Designing a Minibinder Against a Helical Face of a GSKIP Domain

The most distinctive residue of this site is a phenylalanine exposed on a helix, an aromatic surface that a binder can cover with nonpolar side chains of its own. It belongs to a GSKIP domain-containing protein from Neoptera.

Target sequence: MESNGETIIQWKKEAQSVLNDIKLHVQDVELSNLQPPSSGVYFNITTLENKKFCIYLGRPGFKVVGNNYDDITIVNNNQVYETPYALLNNISDQYAQSFENLITNKLLELKEKN

That phenylalanine is F99. Near it on the target lie nonpolar I103, L107 and L110 and the charged residues E100 and K106, while E14 and D21 add negative charge elsewhere in the site. The binder is a minibinder of 83 residues.

Starting binder: REIRFPPGYALPLDDEADFDVEIRRDGNRVYITITNESADPDPAEDDGTISFVRDSGRVIVSVIMRPGETFELEIPADELVLQ

In the starting model, binder residues F5 and Y9 cover F99, F52 reaches I103 and L107, and V61, V63, F71 and L73 extend the nonpolar contact along the helix. All structures and binding effects described here are computed, not measured. Each variant is compared with the incumbent, the best design so far.

The first variant carries the mutation Y9I. Y9, on strand 2 of the binder, packs against target residues F99 and E100, and its side chain hydrogen-bonds to E100 and to the backbone of A96. Computed binding goes down, and the incumbent stays. The model gives no reliable placement for I9. Isoleucine cannot form the tyrosine's hydrogen bonds, which may be part of the cost.

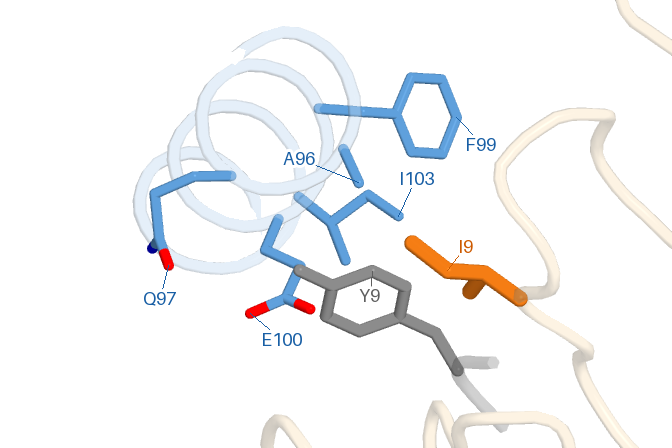
Binder mutation Y9I near target residues A96, F99 and E100, with the old side chain in gray, the new one in orange and the target in blue. The close-ups each come from a single predicted structure, whose polar contacts are dashed; the text follows the consensus of the predictions, so the two can differ.

The next variant is F52Y. F52 sits on strand 5 and packs against E100, I103 and L107 of the target. The calculation disfavors the change, so F52 is kept. Y52 has no dependable pose to inspect, but tyrosine adds a polar hydroxyl to a ring that lies against largely nonpolar neighbors, and this may be what hurts.

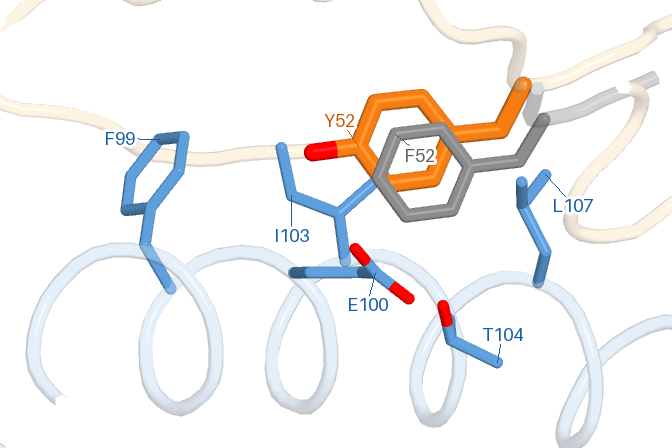
Binder mutation F52Y beside target residues E100, I103 and L107.

E69G removes a whole side chain from strand 7. E69 makes only marginal contact with the target's L110 and N114. Computed binding is essentially unchanged, and the incumbent is retained. G69 has no lasting contact, and M65 of the binder also loses its packing on L110. The likely reason for so small an effect is that E69 contributes little here to begin with.

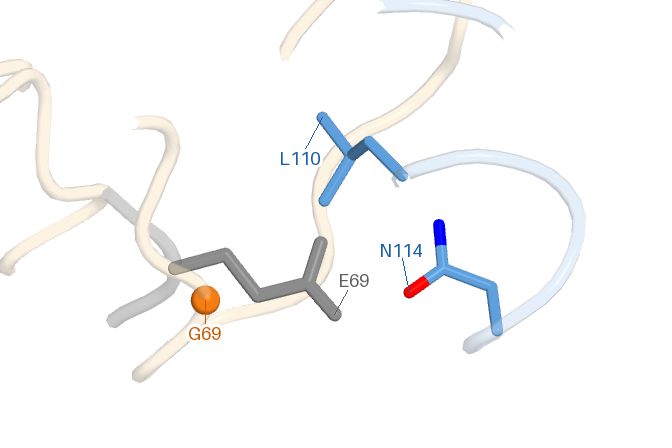
Binder mutation E69G near target residues L110 and N114.

N28R changes a loop residue. N28 only grazes D21 of the target. Computed binding goes up, and the variant becomes the incumbent. R28 forms a salt bridge with E14 and packs on V18. A positive charge probably suits this acidic part of the target better than a neutral amide does.

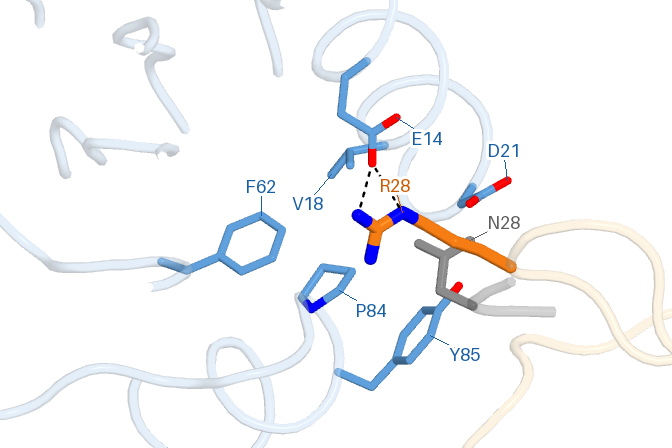
Binder mutation N28R near target residues E14, V18 and D21.

Y9I now appears again, this time in the background containing R28. Y9 still makes its hydrogen bonds to E100 and the A96 backbone, and it packs on A96, F99 and E100. This time the calculation favors the mutation, and I9 is carried forward. I9 keeps the packing on F99 and E100. Elsewhere, R28 gains a salt bridge with D21 and a hydrogen bond to S17, and the backbone of P6 gains one to N89, while F52 loses contact with E100 and V63 with L110. The new polar contacts may offset those lost with the tyrosine, although the contacts alone do not prove it.

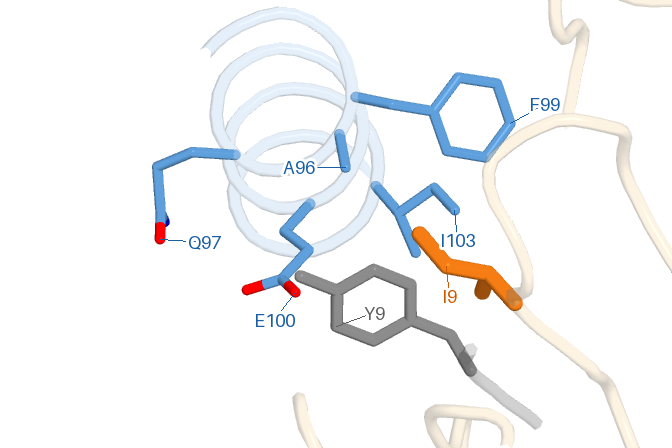
Binder mutation Y9I in the R28 background, near target residues A96, F99 and E100.

F5S alters strand 1, where F5 packs directly on the target's F99. Computed binding falls steeply, and F5 stays. The model does not place S5 with any confidence. Serine is small and polar, so it probably cannot replace the ring's nonpolar cover over F99.

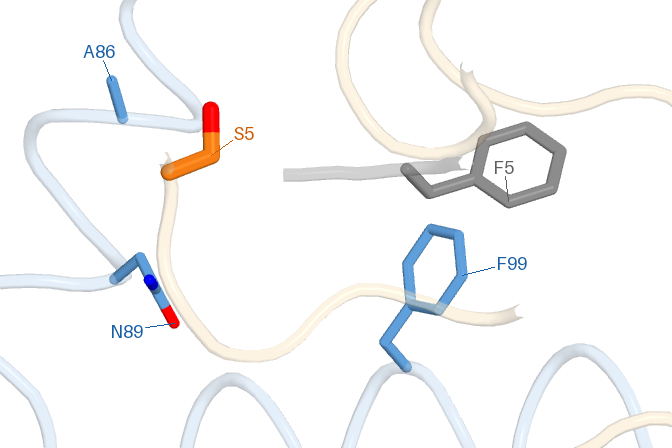
Binder mutation F5S near target residues N89 and F99, with the variant laid onto the earlier design's pose.

A triple variant combines A39D, M65L and D78E. A39, in a loop, and M65, on strand 6, have no lasting target contact in the incumbent, whereas D78, in another loop, packs on T83 and Y85. The calculation strongly disfavors the combination, and it is set aside. None of the three new residues is placed reliably, and the variant cannot show which mutation is responsible.

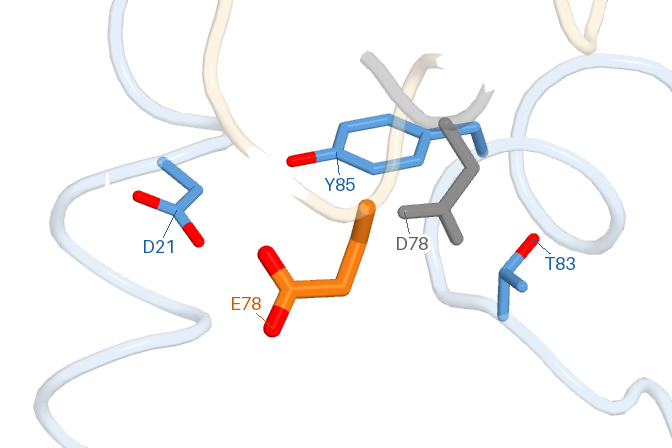
Binder mutation D78E, one of three in its variant, near target residues T83 and Y85.

E79F replaces a charged loop residue with an aromatic one. E79 has no steady contact with the target at this stage. Computed binding drops by a large margin, and the incumbent stands. F79 has no trustworthy pose. The swap removes a negative charge and adds nonpolar bulk, but the contacts do not explain the size of the loss.

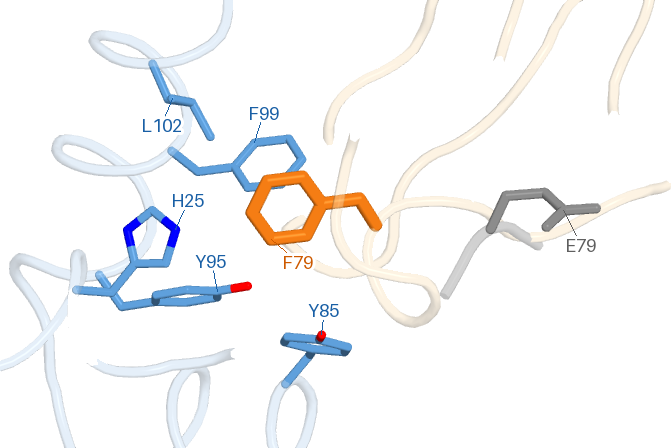
Binder mutation E79F near target residues Y85, Y95 and F99, with the variant laid onto the earlier design's pose.

D78E is now taken alone. D78 packs on T83 and Y85, and the mutation lengthens the side chain while keeping its charge. It is heavily disfavored by the calculation, and D78 remains. E78 is not confidently positioned. The extra length may fit poorly in this background, and the mutation is enough by itself to produce a large predicted loss.

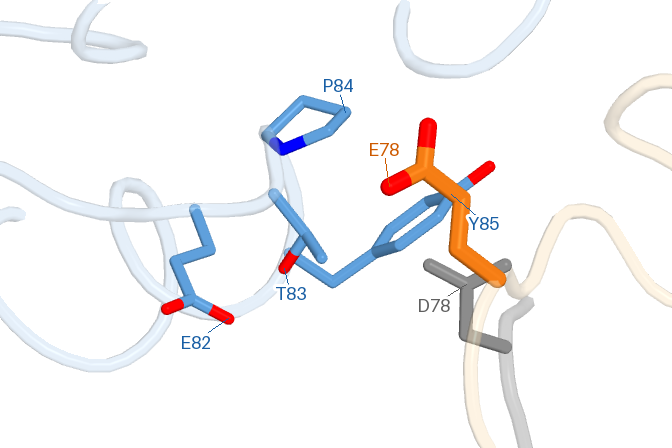
Binder mutation D78E alone, near target residues T83 and Y85.

Another triple variant joins F5S, D26R and E79F. F5 packs on F99, while D26, on strand 3, and E79 have no steady target contact. Computed binding goes down severely, and the incumbent is unchanged. No reliable position emerges for any of the new residues. F5S and E79F are each strongly disfavored alone, so the result is in keeping with them, but the effect of D26R remains unknown.

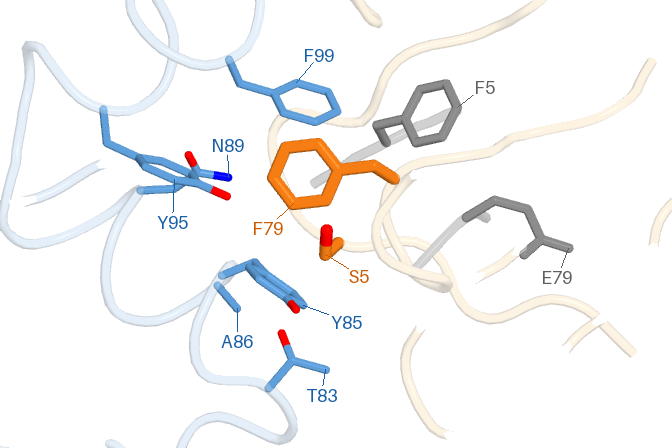
Binder mutations F5S and E79F near target residues Y85, Y95 and F99.

R29K is a charge-preserving mutation on strand 4. R29 forms a salt bridge with D21 of the target. The predicted loss is large, and R29 is kept. The model offers no secure pose for K29. Since lysine is also positive, charge alone does not seem to be enough; arginine's larger charged group may matter.

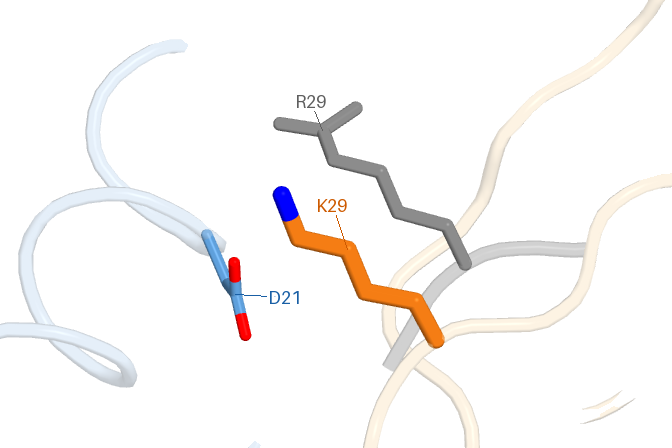
Binder mutation R29K near target residue D21.

P76V exchanges one nonpolar residue for another on strand 7. P76 packs on the target's L102. The calculation disfavors the variant by a wide margin, and P76 stays. V76 cannot be placed with confidence. Both side chains are nonpolar, so polarity does not account for the result, and the contacts leave it unexplained.

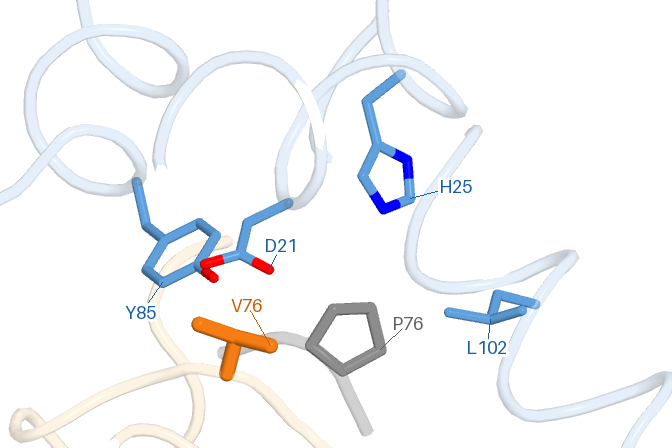
Binder mutation P76V near target residues Y85 and L102, with the variant laid onto the earlier design's pose.

I9L tests a side chain of the same composition but different shape. I9 packs on F99 and E100. Computed binding goes down, though not drastically, and I9 remains. L9 touches the same two target residues, but contacts are lost elsewhere: the P6 backbone hydrogen bond to N89, a salt bridge between R58 and E100, and the packing of P76 on L102. The change of shape may disturb these neighbors, since size and polarity are nearly the same.

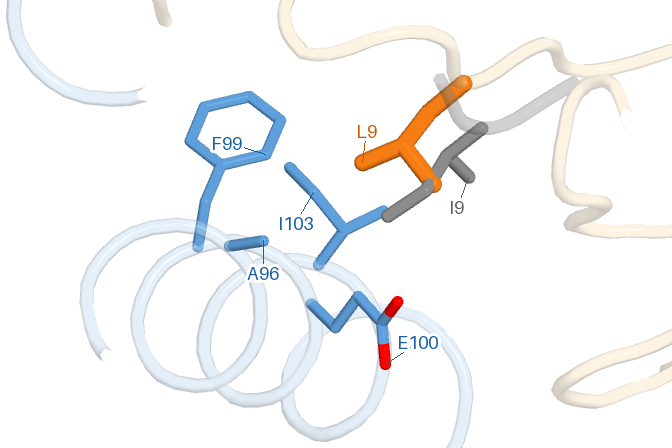
Binder mutation I9L near target residues F99 and E100.

The next variant carries P6A, R66K and D78E. P6, in a loop, packs on Y85 and hydrogen-bonds through its backbone to N89. R66, in another loop, has no steady target contact, and D78 packs on T83 and Y85. Computed binding rises by a large margin, and all three mutations enter the incumbent. A6 and E78 keep the contacts of the residues they replace, and K66 still has none. P76 now packs on D21, E79 on Y85 and R28 on S17, while R28 gives up its hydrogen bond to S17, its backbone hydrogen bond to Y85 and its packing on P84. Because D78E alone is strongly disfavored in the same background, it cannot explain the gain by itself. How the credit divides among the three is unresolved.

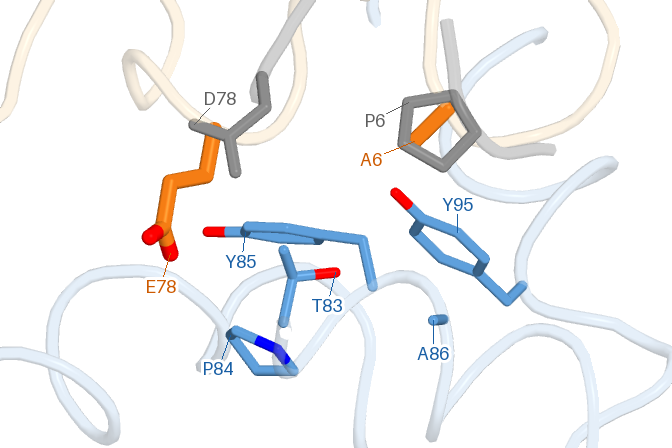
Binder mutations P6A and D78E near target residues T83 and Y85.

F52L trims the aromatic residue on strand 5, which now packs on I103 and L107. The calculation strongly disfavors it, and F52 is retained. L52 touches E100 and I103 but no longer L107. F5 gains contact with I103, I9 with E100 and I75 with F99, while A6 loses Y85. These gains do not compensate in the prediction, perhaps because leucine lacks the broad aromatic face of phenylalanine.

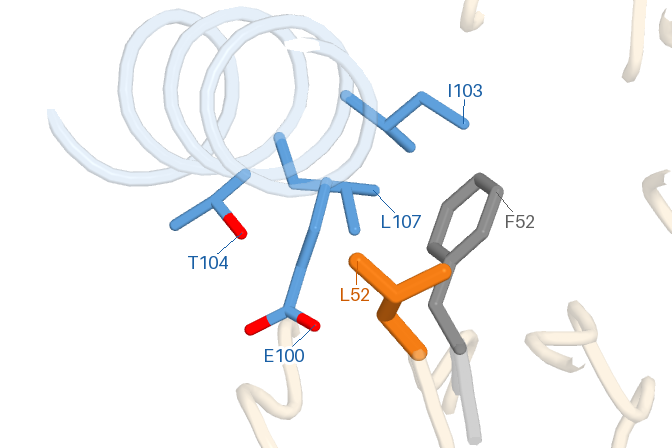
Binder mutation F52L near target residues E100, I103 and L107.

A further variant combines A6E, R28Y and F71G. A6 packs on Y85 and holds N89 through its backbone. R28 forms salt bridges with E14 and D21 and packs on S17. F71, on strand 7, packs on K106 and L107. Computed binding goes down, and the incumbent holds. E6 packs on A86 instead. Y28 hydrogen-bonds to E14 and, through its backbone, to Y85, and it packs on E14, V18, F62, P84 and Y85, yet both salt bridges are gone. G71 has only slight contact with L110. The lost charge pairing and the lost ring at position 71 could each contribute, but the variant does not separate them.

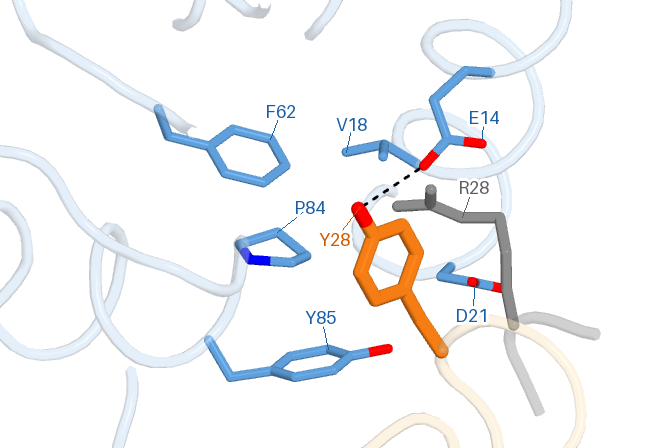
Binder mutation R28Y near target residues E14, V18, D21 and Y85, with the old binder laid onto the new pose.

E79F returns in the current background. Here E79 packs on Y85 and F99 and hydrogen-bonds to Y95. Once more the calculation turns sharply against it, and E79 stays. F79 lacks a credible placement. Phenylalanine cannot make the hydrogen bond to Y95, which is a plausible part of the loss.

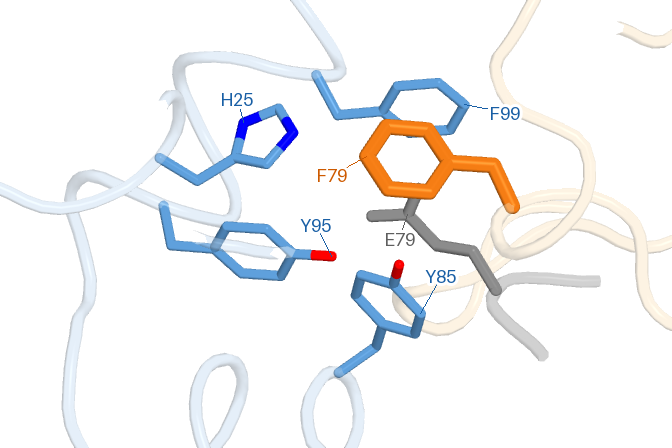
Binder mutation E79F in the current background, near target residues Y85, Y95 and F99.

The last variant carries V61I, M65L and E69Q. V61, on strand 6, packs on T104 and L107; M65 has faint contact with L110; and E69 now hydrogen-bonds to N114. Computed binding goes down greatly, and the incumbent is kept. I61 holds the same contacts, L65 packs on L110, and Q69 packs on N114 without the hydrogen bond. I9 gains E100, but the A6 backbone loses its hydrogen bond to N89, R28 loses S17 and P76 loses D21. The disruption away from the mutated positions may matter, though no single mutation can be blamed.

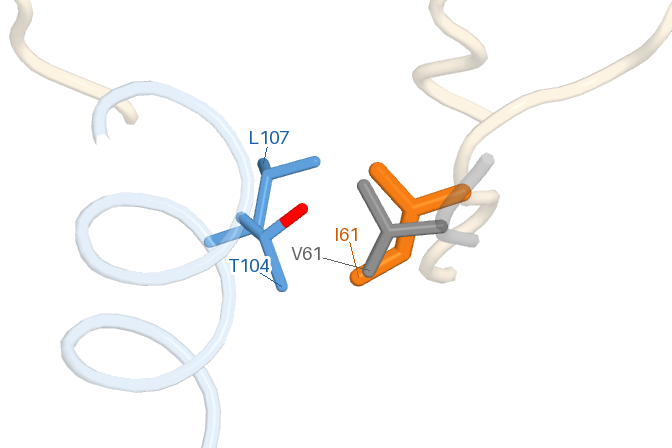
Binder mutation V61I near target residues T104 and L107.

The overall best design is therefore the one carrying P6A, Y9I, N28R, R66K and D78E. Its computed binding is far better than that of the starting design, and its interface is modelled with confidence.

Final binder: REIRFAPGIALPLDDEADFDVEIRRDGRRVYITITNESADPDPAEDDGTISFVRDSGRVIVSVIMKPGETFELEIPAEELVLQ

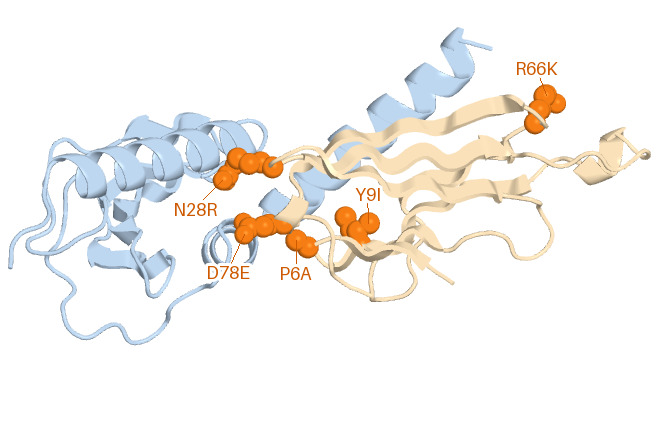
The whole final complex, with the target in pale blue, the binder in pale orange and the side chains that differ from the start as orange spheres.

What the predictions favor, then, is a nonpolar core with charged residues placed around it. F99 calls for an aromatic at position 5, where serine fails badly in the calculation. I103 and L107 favor phenylalanine at position 52: tyrosine is disfavored there, and leucine more so. Position 9 favors isoleucine over leucine, but its advantage over tyrosine appears only once R28 is present. V61, V63, F71 and L73 continue the nonpolar contact in the final model, though none has been tested alone.

The acidic residues E14 and D21 favor arginine at positions 28 and 29. Lysine is a poor substitute at 29, and tyrosine at 28 has been tried only alongside other mutations. At the edge, the predictions favor keeping P76 and E79, and they disfavor phenylalanine at 79 in both backgrounds. Glutamate at 78 is favorable only in company with P6A and R66K, so it should not be treated as an improvement in its own right. Position 69 looks tolerant in the early background, but its later hydrogen bond to N114 leaves its role open.

The main things to avoid are polar or smaller replacements for the aromatic residues at 5 and 52, the loss of arginine at 29, and the assumption that a mutation judged in one background will behave the same way in another.